# Antibody mutations against a PepSY domain-containing protein

The target was a PepSY domain-containing protein from Planctomycetota, possibly a single domain of it: MAAQKQEEKHPDHDKPVHPQMNGIVGEQVMHQLGQPSGLLRVQVRKLWEDRYRVNIFVGVDAACATVAHSYFLVVDGEGKIVASTPKITRKY

The starting antibody Fv, with its heavy chain (HC) and light chain (LC) each numbered sequentially, was: VH: EVQLLESGGGLVQPGGSLRLSCAASGFTSSRNVENWVRQAPGKGLEWVSSIGSRISFPYYADSLKGRFTISRDNSKNTLYLQMNSLRAEDTAVYYCARTEYDGKVIWGQGTLVTVSS VL: QSVLTQPPSASGTPGQRVTISCTGTSSDLEDDDYVSWYQQLPGTAPKLLIYGSKNRPSGVPNRFSGSKSGTSASLAISGLRSEDFADYYCGTHDSSFQEMVFGGGTRLEIK

The two are predicted to dock like this:
């Protein structure tokens, strides 16, 4: 059994940045749901591992925002939605 | 190496419309975000709109809602900003900026939009 | 709409080191958010100096460095040169990666 070789490489400038997965997940939700009137914000929060919560805020301004839709998601490594609770259905 | 070139700016009267283009040369990844960012004379950078390259779902700054439309033509590797109902406060240099998946941001040179009588 | 706070100006003399701060609220900059820094020379487009809070793209001298702790990020410029006269912006994508958020910019004067 060969000993594990430690090949310490310099930081890689091209490695993916984790926060962009939130954008991919949010786009998936909005693609399936459609865009409500008065959309203010698509809030995407990573919970743990491949689990996410997505909240869709609507209203005339931020002071009067309400959550029109909220989803608990399981995604794969590419950001594809594997499961949602409740099920995402096109509303718009 | 990706390069971005904006075009379509010019002088327009209040209430008028313009369509800006941002042509990208070089490789286009399906995992980037394309942005419009503007800068009024003597002011800072202000985000206008974003669109992801995969699904192309658009987001807009609240103050611009309903007046501007971002879109992409993948066959031409070109980003667009349709600006309607223009106001004097929309006068700015408009930049396209592309956020690569690794977090690097590439800027175009900018195109000037002047909204004046 | 979120805004990052930067000092409006900074100054130094050739050869000195300056730092430019960038501060958000916890909703604007969280511990795992990444900050970018941009240099804008007079009359030109912004140019990326730092991404991922501390990484330099190819072609950016190592006298530019970035750091982040909590809701605060810093750009440090050592060995100041007259060509460093510019506006410097910090920026990030929001935590949902749907918009860009910028600081107000810092004008760096070289005396």
């Amino acid at each position: 059994m060969a000993a594990q070789k430690q090949e310490e490489k310099h930081p890689d400038h091209d490695k993916p940045v984790h926060p962009q997965m939130n954008g991919i997940v949010g786009e998936q939700v909005m693609h399936q749901l459609g865009q409500p009137s008065g959309l203010l914000r698509v809030q995407v929060r990573k919970l743990w591992e491949d689990r996410y919560r997505v909240n869709i805020f609507v209203g005339v301004d931020a002071a009067c925002a309400t959550v029109a839709h909220s989803y608990f998601l399981v995604v794969d490594g590419e950001g594809k939605i594997v499961a949602s609770t409740p099920k995402i259905t096109r509303k718009y | 190496e990706v390069q971005l070139l904006e075009s379509g700016g010019g002088l327009v009267q209040p209430g008028g419309s313009l369509r800006l283009s941002c042509a990208a040369s070089g490789f286009t990844s399906s995992r980037n975000v394309e942005n419009w960012v503007r800068q009024a004379p003597g002011k800072g950078l202000e985000w206008v709109s974003s669109i992801g390259s995969r699904i192309s779902f658009p987001y807009y700054a609240d103050s611009l809602k309903g007046r501007f439309t971002i879109s992409r033509d993948n066959s031409k590797n070109t980003l667009y900003l349709q600006m309607n109902s223009l106001r004097a406060e929309d006068t700015a240099v408009y930049y396209c900026a592309r956020t690569e998946y690794d977090g690097k941001v590439i800027w175009g040179q900018g195109t000037l939009v002047t909204v004046s009588s | 709409q979120s805004v990052l706070t930067q000092p409006p100006s900074a100054s130094g003399t050739p050869g000195q080191r300056v730092t430019i701060s960038c501060t958000g609220t916890s909703s604007d900059l969280e511990d795992d958010d990444y900050v970018s820094w941009y240099q804008q020379l007079p009359g030109t487009a912004p140019k990326l100096l730092i991404y991922g809070s501390k990484n330099r793209p190819s072609g950016v001298p190592n006298r530019f460095s970035g750091s982040k702790s909590g809701t605060s990020a810093s750009l440090a410029i050592s060995g100041l040169r007259s060509e460093d006269f510019a506006d410097y912006y910090c920026g990030t994508h929001d935590s949902s990666f749907q918009e860009m958020v910028f600081g107000g910019g810092t004008r760096l004067e070289i005396k």

All structures and binding effects described here came from calculation, and none from experiment.

1. HC R54K + F57H was predicted to impair binding, so the starting antibody remained the working design. In CDR-H2, Arg54 had hydrogen-bonded to the backbone of target Glu78, while Phe57 lay against target Glu27, Met30, Gln35 and Leu39. The variant could not be placed reliably. Lysine offers fewer hydrogen-bond donors and histidine less greasy surface, but either mutation could have been responsible.

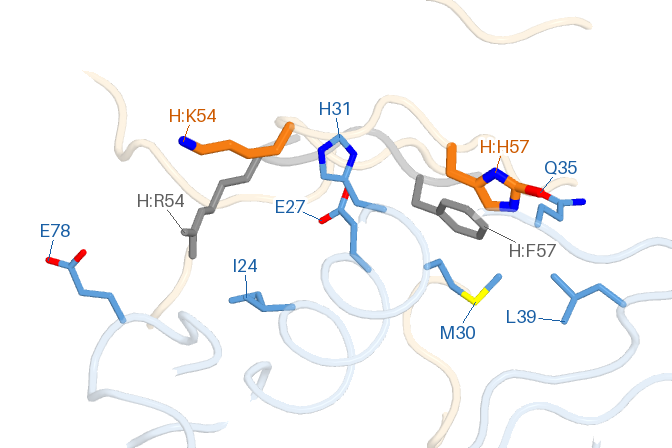
HC R54K + F57H near target Glu27, Met30, Leu39 and Glu78, with old side chains gray, new ones orange and target residues blue. Dashes in these pictures mark polar contacts in a single prediction; the text follows the consensus of the predictions, so the two can differ.

2. HC K104Y + LC F97R was a much poorer predicted binder and was dropped. HC Lys104 had no stable target contact, whereas LC Phe97, in CDR-L3, rested on target Pro19 and Gln20. No dependable binding geometry emerged. Replacing a packed ring with a charge may have been costly, though the two mutations were not separated.

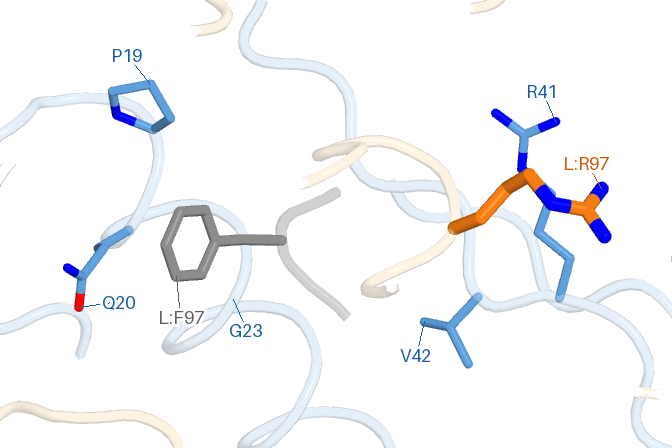
LC F97R, overlaid on the earlier pose, near target Pro19, Gln20 and Arg41.

3. HC I55F was expected to enhance affinity and entered the working design. Like isoleucine, the phenylalanine packed against Glu27, Gln28 and His31 on a target helix, and the position gained a backbone hydrogen bond to Glu27. The broader ring probably covered this helical face better and helped seat the CDR-H2 backbone.

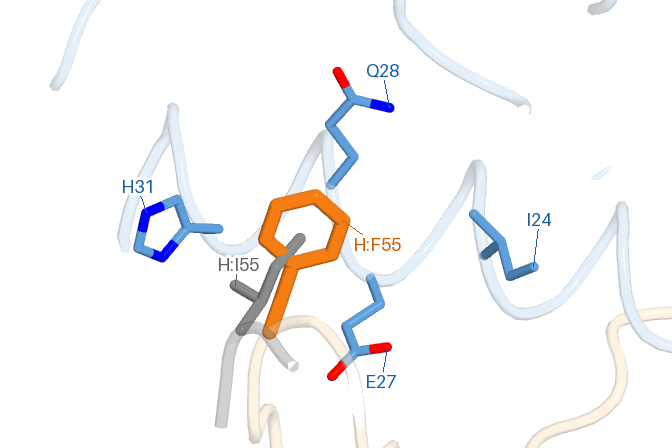
HC I55F beside target Ile24, Glu27, Gln28 and His31.

4. HC R31P left predicted binding about the same and was not kept. This CDR-H1 position traded a salt bridge with target Glu78 for packing on target Ile24. As the pose shifted, HC Gly52 gained a backbone hydrogen bond to target Glu27, HC Ser56 and Phe57 lost theirs, and LC Ser96 lost its bond to target Gly23. The salt bridge appeared to be replaceable.

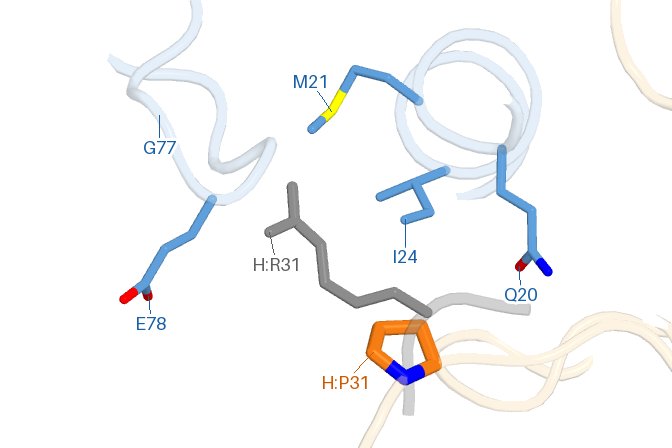
HC R31P near target Met21, Ile24 and Glu78.

5. For HC F57R, the predicted effect was negative, and Phe57 stayed. Arginine kept the contacts with target Glu27 and hydrogen-bonded to target Gln35, but no longer packed on Met30 or Leu39. The antibody moved, gaining a salt bridge from LC Glu30 to target Arg41 while HC Tyr59 left target Val42. The new polar contacts apparently could not make up for uncovering a hydrophobic patch.

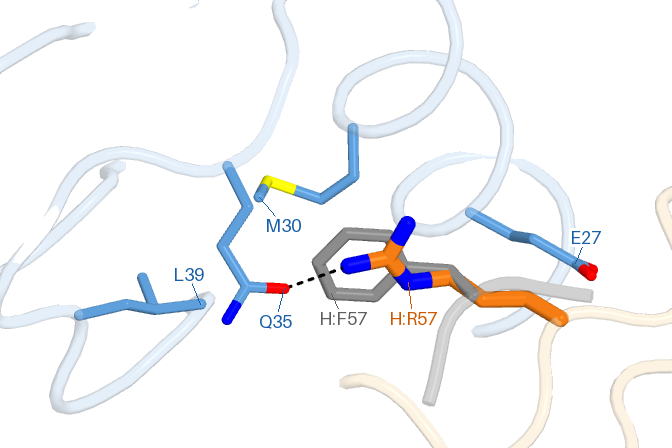
HC F57R with target Glu27, Met30, Gln35 and Leu39.

6. LC F97W was disfavored by the calculation and set aside. Tryptophan lay on target Pro19 and Gln20 just as phenylalanine had, but neighboring LC Ser96 lost its backbone hydrogen bond with target Gly23. The larger ring may have nudged the loop without reaching any new partner.

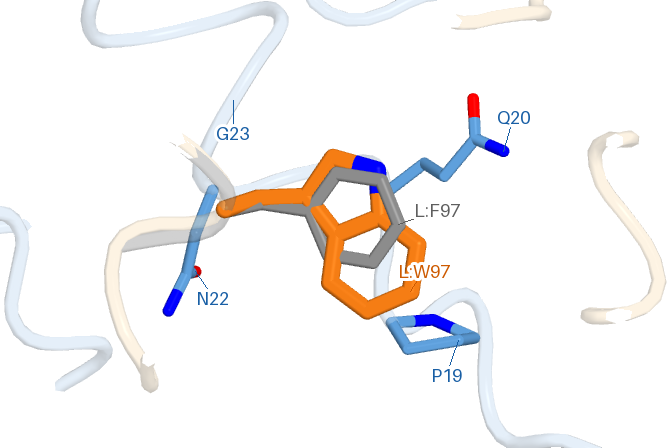
LC F97W near target Pro19, Gln20, Asn22 and Gly23.

7. LC F97T was expected to reduce affinity and was not retained. The small, polar threonine gave up target Pro19 and Gln20 and only grazed Arg41. In the altered pose, LC Ser96 lost hydrogen bonds to target Gly23 and Val44, and HC Arg54 lost its bond to target Glu78. The ring had probably helped position the whole antibody.

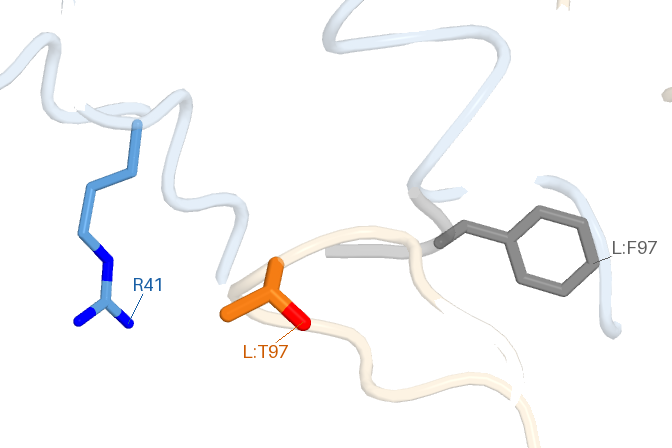
LC F97T near target Arg41, with the old binder overlaid on the new pose.

8. LC S58T made no appreciable difference to predicted affinity, and the working design kept serine. Neither side chain at this CDR-L2 position held a lasting target contact, consistent with a conservative change away from the interface.

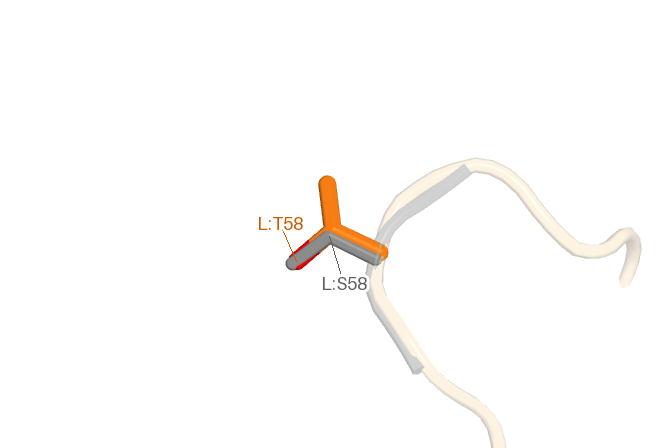
LC S58T, with the old binder overlaid on the new pose and no target residue near enough to draw.

9. LC F97V gave a poorer predicted binder and was discarded. Valine packed on target Arg41 instead of Pro19 and Gln20. The rearranged complex gained some packing, including HC Phe57 on target Val42, but lost the hydrogen bonds from HC Arg54 to target Glu78 and from LC Ser96 to target Gly23. Hydrophobic character alone did not seem to replace the ring.

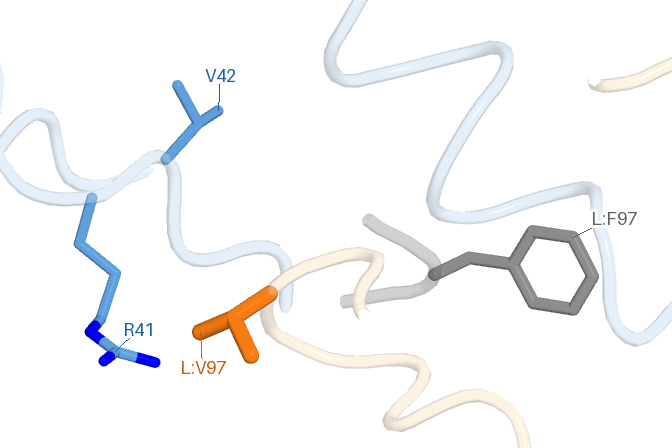
LC F97V near target Arg41 and Val42, with the old binder overlaid on the new pose.

10. LC F97I was predicted to impair binding, leaving Phe97 in place. Isoleucine also moved onto target Arg41. LC Ser96 gained a backbone hydrogen bond with target Val44, but HC Arg54, Tyr59 and Lys65 lost their contacts with target Glu78, Val42 and Leu39, respectively. With both a larger ring and smaller branched side chains disfavored, the site probably suited phenylalanine's particular size and flat shape.

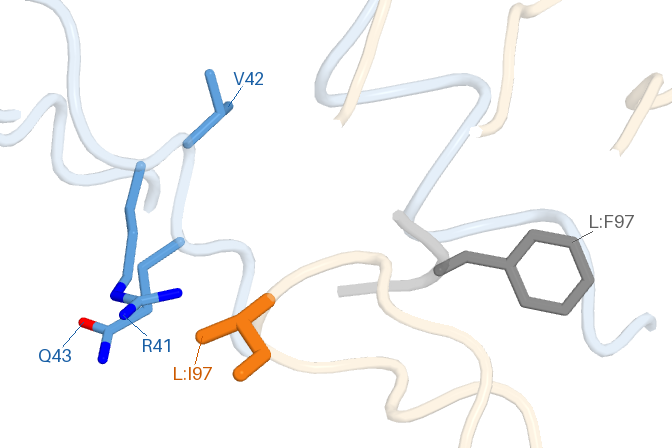
LC F97I near target Arg41, Val42 and Gln43, with the old binder overlaid on the new pose.

11. The predicted effect of HC R31K was neutral, and it was not adopted. Lysine preserved the salt bridge to target Glu78 and added packing on Ile24. The pose adjusted, with gains such as a salt bridge from HC Asp62 to target Arg41 and losses such as the bond from HC Arg54 to target Glu78. Together with step 4, this suggested a tolerant position.

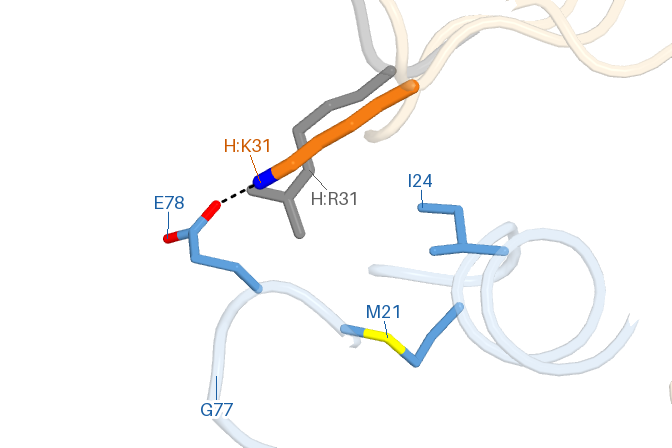
HC R31K near target Met21, Ile24 and Glu78.

12. HC Y59L + Y101I was strongly disfavored by the calculation, and the pair was rejected. Tyr59 in CDR-H2 had packed on target Val42, and Tyr101 in CDR-H3 on target Gln20. With both rings gone, the modelled complex was too uncertain for contacts to be assigned, and this step alone could not show which loss mattered.

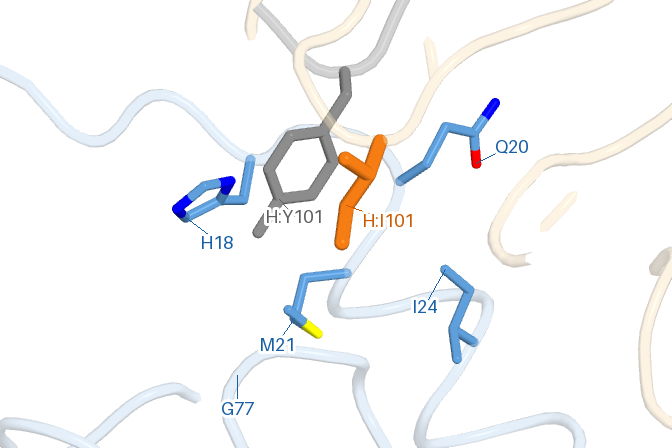
HC Y101I, one mutation of the pair, near target His18, Gln20, Met21 and Ile24.

13. HC Y101I alone was predicted to improve binding and was carried forward. Tyrosine's packing on target Gln20 gave way to a backbone hydrogen bond with that residue, and in the shifted pose HC Arg54 gained a backbone bond to target Glu27. The smaller side chain may have let CDR-H3 settle more favorably. This implicated Y59L, alone or in combination, in the result of step 12.

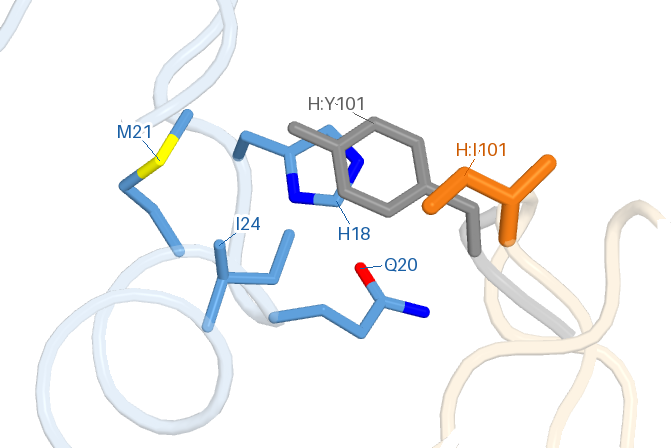
HC Y101I near target His18, Gln20, Met21 and Ile24.

14. HC D102Y was a better predicted binder and became the working design. Aspartate had only brushed target Gln20. Tyrosine packed on Val17 in a target loop and made a backbone hydrogen bond to Gln20, while HC Ile101 lost its own. Since that bond merely changed hands, the benefit probably came from the ring covering nonpolar surface that a short, charged side chain had left unused.

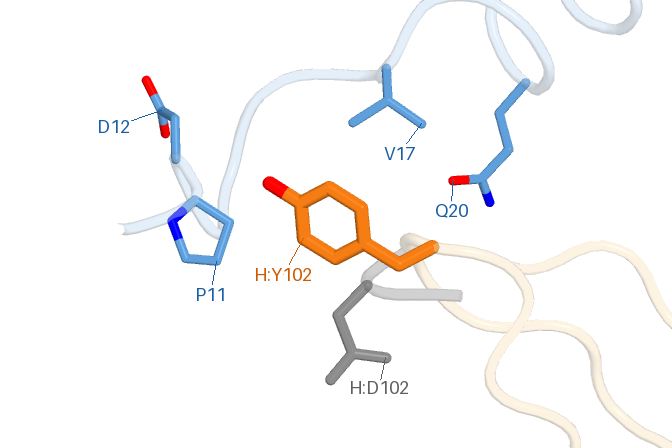
HC D102Y near target Pro11, Asp12, Val17 and Gln20, with the old binder overlaid on the new pose.

15. HC P58T + LC D94N was expected to enhance affinity, and both mutations were kept. Neither position held a steady target contact before or after, but the pose changed. HC Phe57 exchanged target Gln35 for Val42, and LC Phe97 gained packing on target Arg41. LC Ser96 replaced its hydrogen bonds to target Val42 and Val44 with a backbone-to-backbone bond to Val44. Removing a proline and a charge may have reshaped the loops, but the contacts did not reveal which mutation helped.

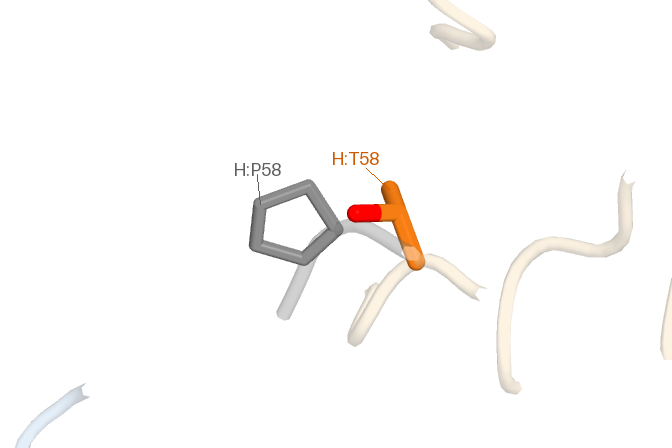
HC P58T, with no target residue near enough to draw.

The best design carried HC I55F + P58T + Y101I + D102Y and LC D94N. It was a far better predicted binder than the starting antibody, with a confidently modelled interface. Its sequence was: VH: EVQLLESGGGLVQPGGSLRLSCAASGFTSSRNVENWVRQAPGKGLEWVSSIGSRFSFTYYADSLKGRFTISRDNSKNTLYLQMNSLRAEDTAVYYCARTEIYGKVIWGQGTLVTVSS VL: QSVLTQPPSASGTPGQRVTISCTGTSSDLEDDDYVSWYQQLPGTAPKLLIYGSKNRPSGVPNRFSGSKSGTSASLAISGLRSEDFADYYCGTHNSSFQEMVFGGGTRLEIK

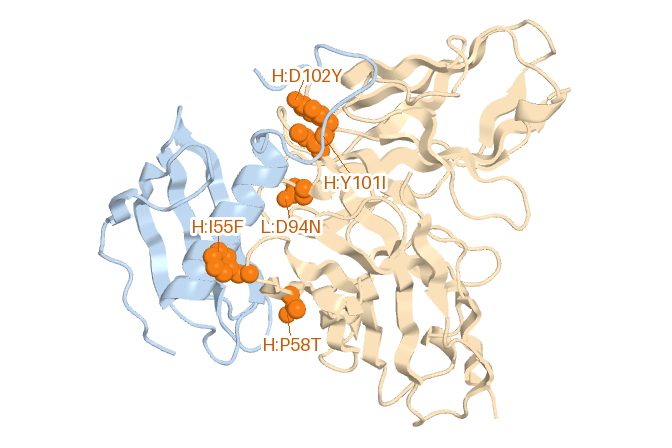
The final complex, with the target pale blue, the antibody pale orange and the mutated side chains as orange spheres.

The predictions favored an antibody that gripped three parts of this target. On the helix, Glu27 was hydrogen-bonded by the backbone of HC residues 53 to 57. Phenylalanine was favored at HC 55, against target Gln28 and His31, and at HC 57, against target Met30, Leu39 and Val42. HC Arg54 also reached the backbone of target Glu78.

On the target strand from Arg41 to Val44, LC Phe97 ended up packing on Arg41, Val42 and Gln43. Beside it, LC Ser96 paired with the Val44 backbone and LC Glu99 formed a salt bridge with Arg41.

Near the target's N-terminus, the calculations favored an aliphatic isoleucine at HC 101 and an aromatic tyrosine at HC 102. Both ended up on target Val17, with the tyrosine also against His10 and HC Lys104 paired with target Glu8.

The predictions argued against arginine at HC 57, against every replacement tried for LC Phe97 and, less directly, against leucine at HC 59. The mutations at HC 31 and LC 58 offered no clear predicted gain.